# A minibinder for a thioredoxin family protein

The target is a thioredoxin family protein from Cytophagales, or possibly one domain of it. Its site spans helices and loops bearing both nonpolar and charged side chains.

Target sequence: MFGLFRKDDSVKIIDRVWLSTPAKWNACVAMLKANPACLFIAWFEDTSLQLKSLLGNEAPVFLANEVNYVNGRLVMMVEHYPLAQTEQDFFKRLQLREVPVLSALDEPLFMQFGGERTVELMKKLGMGEDEILGHDLITSSIRRAQQKISRSVKVEQKAPSQEKWFALNFRN

Starting binder sequence: KKTLKERLDKLFDLAQKFLKKLKKKKKDDDDWEDFDVDKKELKKAFKEGGIDDDDEAVDTFMKFLSDLAKVLDEEDQ

A model of the two together, with the target as the first chain:
Amino acid sequence: MFGLFRKDDSVKIIDRVWLSTPAKWNACVAMLKANPACLFIAWFEDTSLQLKSLLGNEAPVFLANEVNYVNGRLVMMVEHYPLAQTEQDFFKRLQLREVPVLSALDEPLFMQFGGERTVELMKKLGMGEDEILGHDLITSSIRRAQQKISRSVKVEQKAPSQEKWFALNFRN
Amino acid sequence: KKTLKERLDKLFDLAQKFLKKLKKKKKDDDDWEDFDVDKKELKKAFKEGGIDDDDEAVDTFMKFLSDLAKVLDEEDQ
Repeated sequence: MFGLFRKDDSVKIIDRVWLSTPAKWNACVAMLKANPACLFIAWFEDTSLQLKSLLGNEAPVFLANEVNYVNGRLVMMVEHYPLAQTEQDFFKRLQLREVPVLSALDEPLFMQFGGERTVELMKKLGMGEDEILGHDLITSSIRRAQQKISRSVKVEQKAPSQEKWFALNFRN
Repeated sequence: KKTLKERLDKLFDLAQKFLKKLKKKKKDDDDWEDFDVDKKELKKAFKEGGIDDDDEAVDTFMKFLSDLAKVLDEEDQ
């Protein structure tokens, strides 16, 4: 009886993490070149504009609120939203089973929760800008960070960038 | 020879194991924290995993574990 249908409506997240935002963007350029069916989705307007400036204005880069269906394309989230429920609601609306999320350790979400130490460690271990981190510990750490943020946010204020979002909504 | 990805996967496996150890020790001893579990054990594990066991890298890893455990476990308060 245990675990048959206890929980399982959460969409699986596949985290891919780079040392820096420029490294992540270079990887996105390569991904689109290798697979034209990529669909890049951003939460923040400034993120969308940054990626479009590198891929071109006609590149398949959209804000989450602009996407109602995926139509066989490969969804690539190009950042985490600070609130996990917002992500899960969106993924479930699109009927996704698992979603790659592309992150960088220099993003405000990671800087709130030890990103500087992680970058320091990775560099000391010889990690280059083109290496990609992915591990259950990373995914669980991001989820726990999002949980802490959720407890601090009473009335969410929308923002055009992740940096401004934290400035408006989150106090350590 | 193992790829960098395989070595990093092992590093995070090690991190996960030692974070569990830190949690168990903190639970069993309210006043005692042992962030420096065993540097020799860590260096051996780094070497077996193909990770450079330089003292500075091992020391940074131990600080990383300590910081992460402290920040992410505060919800128990």

Substitutions are all in the 77-residue binder, and residues numbered above 100 belong to the target. Each variant is compared with the parent, the best design so far. Structures and binding effects are computed rather than measured, so they may be mistaken.

## Helix 1 and its neighbors

Is the L8I variant predicted to retain less affinity than the parent?

Result: No, it is predicted to hold more. In helix 1, L8 rests against target M122, M127 and E131, while I8 keeps just the methionines. Isoleucine's shape may suit these flexible, nonpolar partners better. L8I is carried forward.

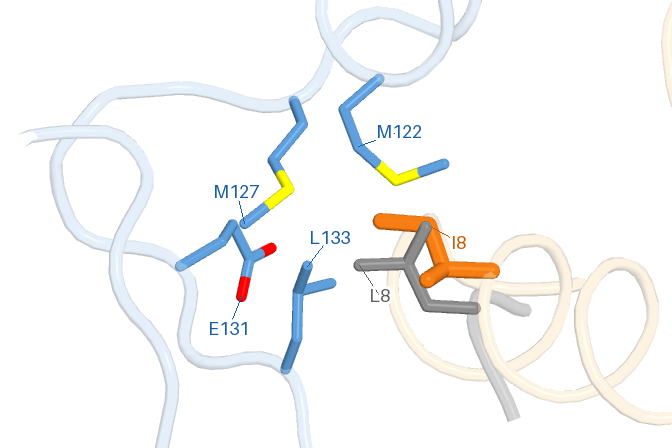
L8I is shown with the old side chain gray, the new one orange, and target M122, M127, E131 and L133 blue. The close-ups each come from a single predicted structure, whose polar contacts are dashed; the text goes by what most predictions agree on, which may be fewer bonds.

Is it true that R7K would leave predicted binding unaffected?

Result: Yes, essentially. R7 in helix 1 only grazes target L125, and K7 keeps the charge without a lasting contact. The parent stays.

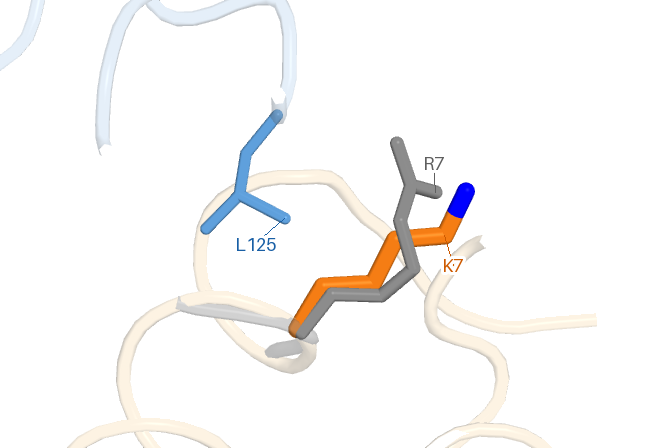
R7K is shown beside target L125.

Would a colleague be justified in expecting poorer binding from L11W, I51Q and L68N?

Result: Yes, predicted binding is far poorer. In the parent, L11 meets target L121 and L125, loop residue I51 brushes L125, and L68 in helix 3 meets L137. The variant cannot be placed reliably. Crowding by tryptophan is one possibility, but no substitution is isolated, and none is kept.

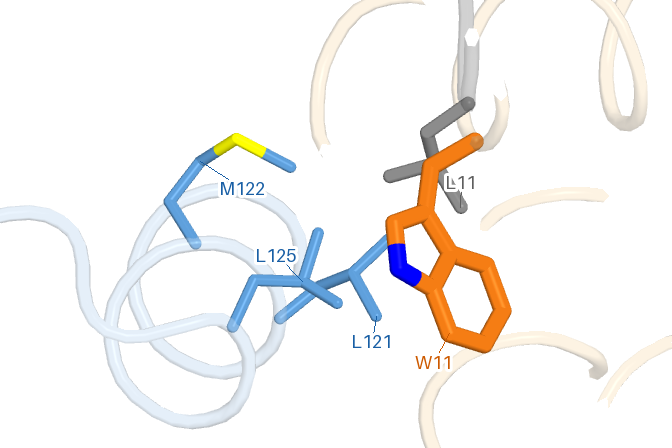
L11W is shown with target L121, M122 and L125.

If we make F12L and T60S, do we lose predicted affinity?

Result: Yes, it falls. F12 in helix 1 touches target M122, L133, H135, L137 and I138, whereas L12 reaches only H135. In helix 3, T60S keeps target K124 but gives up E120 and L121. Either smaller side chain could loosen the fit. The parent stays.

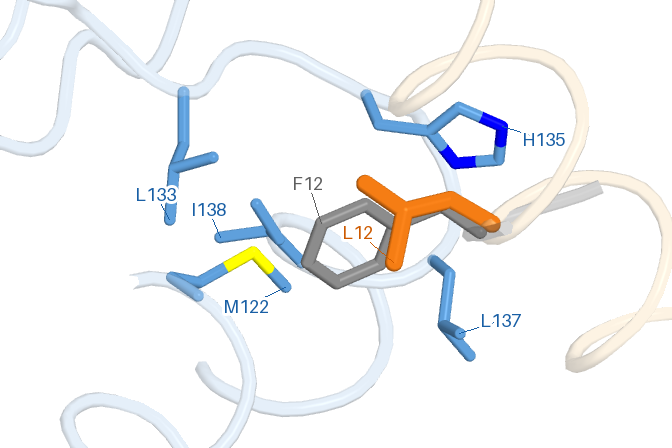
F12L is shown with target M122, L133, H135, L137 and I138.

## Helix 3 and the adjoining loop

Are A57V, F61N and E74W together bad news for modelled binding?

Result: Yes, modelled binding drops sharply. In the parent, A57 skims target L121 and K124, F61 lies against L121, and loop residue E74 forms salt bridges with R144 and R151. No dependable bound arrangement emerges for the variant. Losing a nonpolar ring or a complementary charge could contribute. The set is dropped.

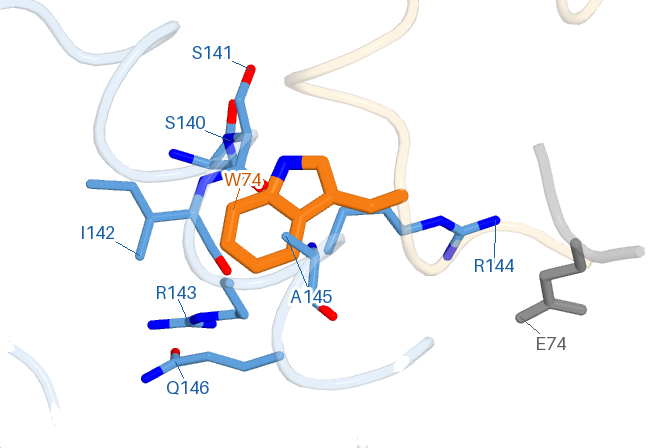
E74W is shown near target residues S140 through Q146, with the variant laid onto the parent's pose.

Is the variant with K63L and L68H expected to retain less affinity than the parent?

Result: No, it is expected to hold more. L63 keeps K63's contact with target R117 without a competing positive charge. H68 preserves L68's contact with target L137 and adds packing and a backbone hydrogen bond at F113. Either change could explain the gain, and both are carried forward.

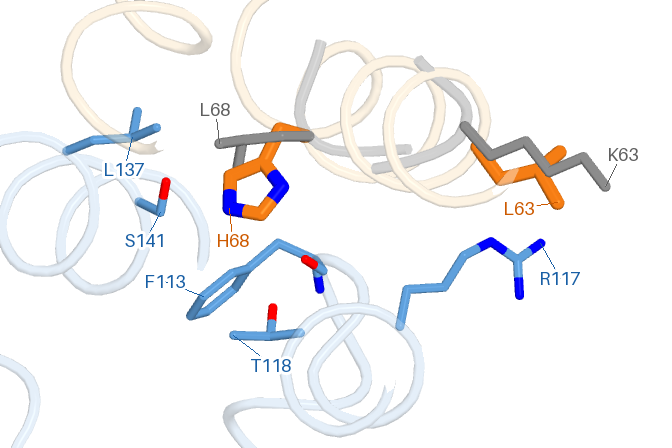
L68H and K63L are shown with target F113, R117, T118, L137 and S141.

## The middle of helix 1

Is it true that F12L alone would leave predicted binding unaffected?

Result: Yes, it is about the same. Leucine keeps target H135 and L137 but loses M122, L133 and I138. New contacts from binder Q16 and F64 to L137 may compensate. This points toward T60S in the earlier paired loss, although the parents differ. F12L is not adopted here.

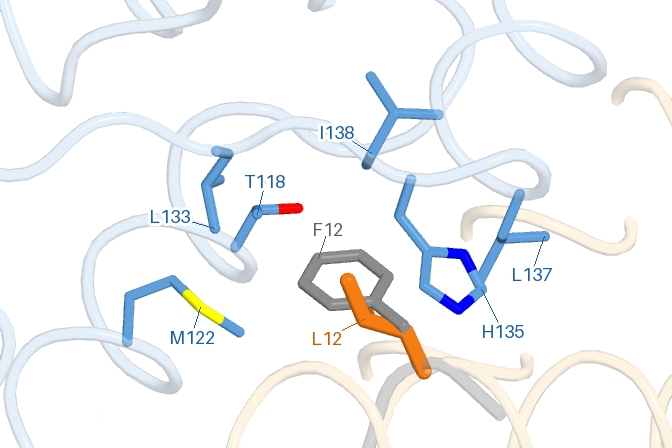
F12L is shown with target T118, M122, L133, H135, L137 and I138.

Is the variant with L11M, F12I and L19I predicted to bind more poorly than the parent?

Result: Yes, far more poorly. In the parent, L11 lightly touches target L121, M122 and L125, F12 occupies its patch around I138, and L19 meets L137. The variant has no trustworthy placement, so contacts cannot explain the loss. All three positions stay nonpolar, suggesting that shape matters. The parent stays.

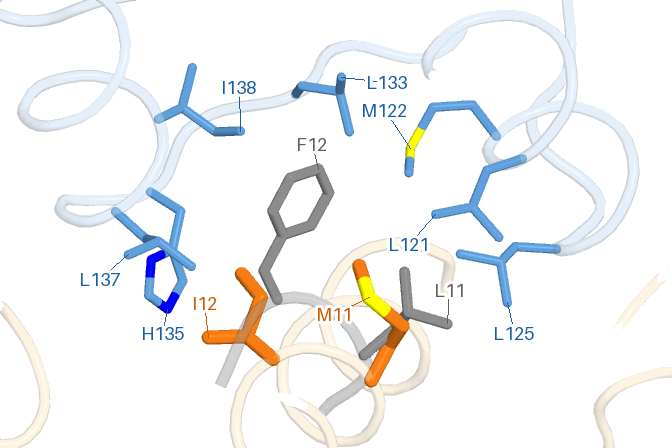
F12I and L11M are shown with target L121, M122, L125, L133, H135, L137 and I138.

## The acidic tail

If we make E75D, do we lose predicted affinity?

Result: No, it is about unchanged. Loop residue E75 hardly reaches target R144, Q147 and R151, while D75 forms salt bridges with R143 and R144. Competition from water may limit their value. E75D is not kept.

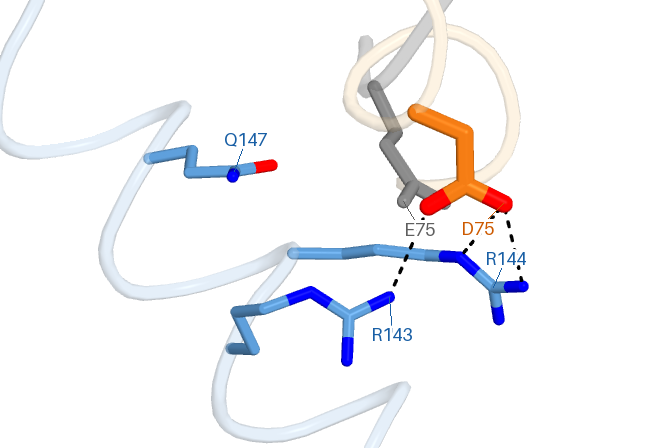
E75D is shown with target R143, R144 and Q147.

Is E74W alone bad news for modelled binding?

Result: Yes, modelled binding weakens. E74 touches target K148 and makes a salt bridge and a backbone hydrogen bond with R151. W74 simply leans on R144, so this basic patch appears to prefer the acid. The parent stays.

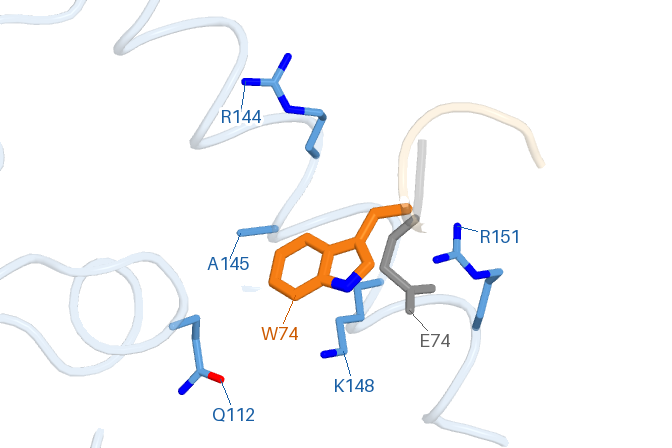
E74W is shown with target Q112, R144, A145, K148 and R151.

## The face shared by helices 1 and 3

Is the variant with F12L, Q16F and L72F predicted to retain less affinity than the parent?

Result: No, it is predicted to hold more. L12 again keeps only target H135 and L137. Where Q16 made glancing contacts, F16 lies across target D136, L137 and S140. L72 merely brushed target R144, but F72 settles against it and L137. Since F12L alone is neutral, one or both new rings probably supply the gain. All three are carried forward.

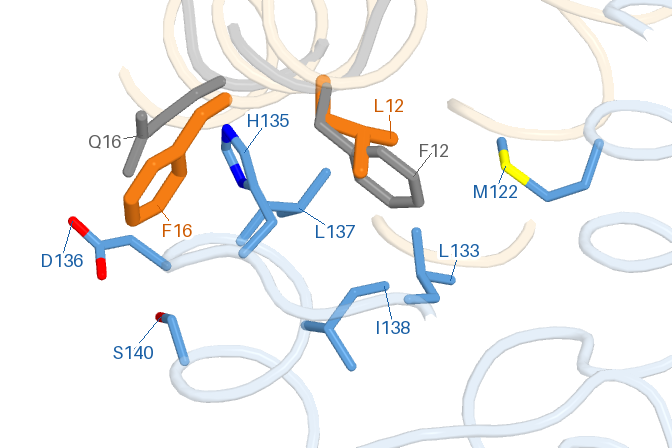
F12L and Q16F are shown with target M122, L133, H135, D136, L137, I138 and S140.

Is it true that I8L, L12F and L63K would leave predicted binding unaffected?

Result: No, it would drop. Position 8 loses target M127, F12 regains its broader patch, and K63 returns a positive charge beside target R117. Binder D9 also loses its hydrogen bond to H135. Earlier variants cast suspicion on positions 8 and 63, but this one cannot separate them. The parent stays.

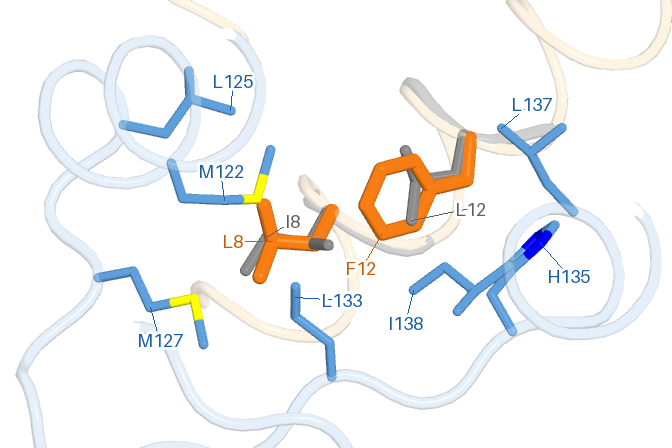
L12F and I8L are shown with target M122, L125, M127, L133, H135, L137 and I138.

Should we agree with a colleague who expects poorer binding from K23D and H68L?

Result: Yes, computed binding is poorer. K23D in helix 1 turns a like-charge encounter with target R144 into a salt bridge, and L68 touches F113 and L137 as H68 does. These contacts do not explain the decline, though binder V71 loses target S141 and binder E74 loses its bridge to R151. Neither substitution is kept.

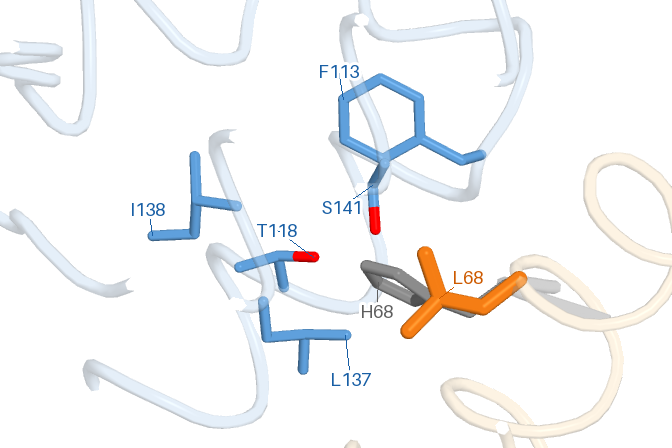
H68L is shown with target F113, T118, L137, I138 and S141.

If we make L4V and A57L, do we lose predicted affinity?

Result: No, we gain it. Near the start of helix 1, L4 touches target L125, G126, M127 and E131, while V4 keeps only G126. A57 has no stable partner, but L57 reaches target K124 and L125. That added packing plausibly helps, although neither substitution is tested alone. Both are carried forward.

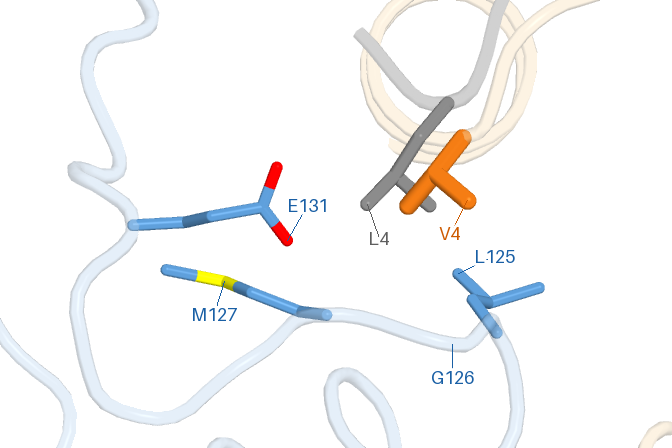
L4V is shown with target L125, G126, M127 and E131.

Are E56D and D67G bad news for modelled binding?

Result: Yes, modelled binding is far weaker. D56 preserves the salt bridge to target K124, but G67 loses the bridge to R117 and the contact with G114. Glycine may also destabilize helix 3, making D67G the likelier, though unproven, cause. The parent stays.

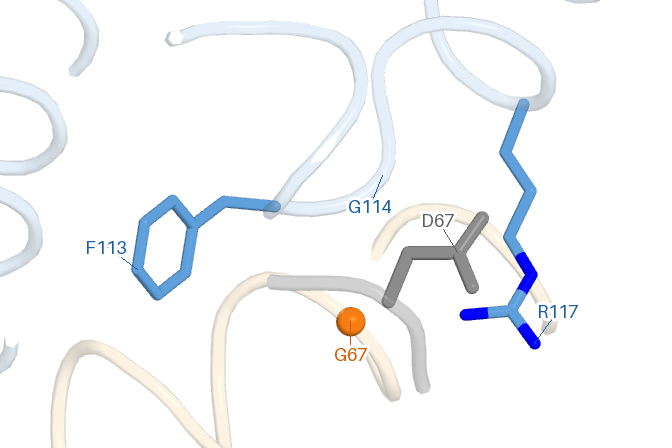
D67G is shown with target F113, G114 and R117.

## The whole interface

The best design carries L4V, L8I, F12L, Q16F, A57L, K63L, L68H and L72F. Its interface is modelled with confidence, and it is predicted to bind far better than the starting design.

Final sequence: KKTVKERIDKLLDLAFKFLKKLKKKKKDDDDWEDFDVDKKELKKAFKEGGIDDDDELVDTFMLFLSDHAKVFDEEDQ

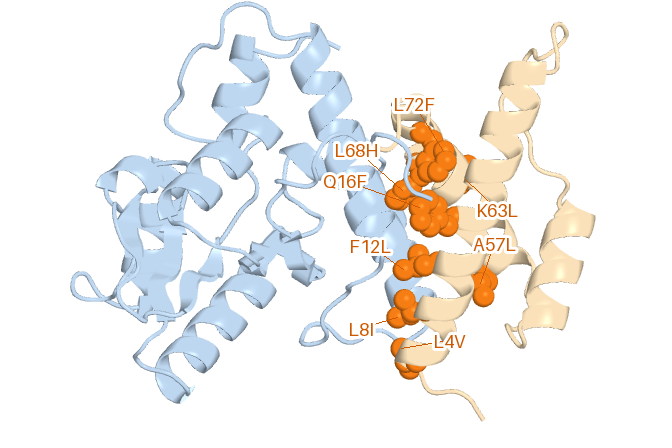
The final complex shows the target in pale blue, the binder in pale orange, and substituted side chains as orange spheres.

The predictions favor a nonpolar binder face over target L121, M122, L125, M127 and L137, supplied by I8, L11, F16, L19, L57, F61 and F64. Position 8 prefers isoleucine to leucine, while position 12 accepts leucine or phenylalanine. They also favor acids at 67 and 74, opposite target R117 and R151. Rings at 16 and 72, leucines at 57 and 63, and histidine at 68 are supported only in combinations.

The predictions argue against tryptophan at 74 and, less conclusively, against glycine at 67, serine at 60, or reshaping several nonpolar contacts in the middle of helix 1 at once. An extra salt bridge does not by itself ensure better predicted binding.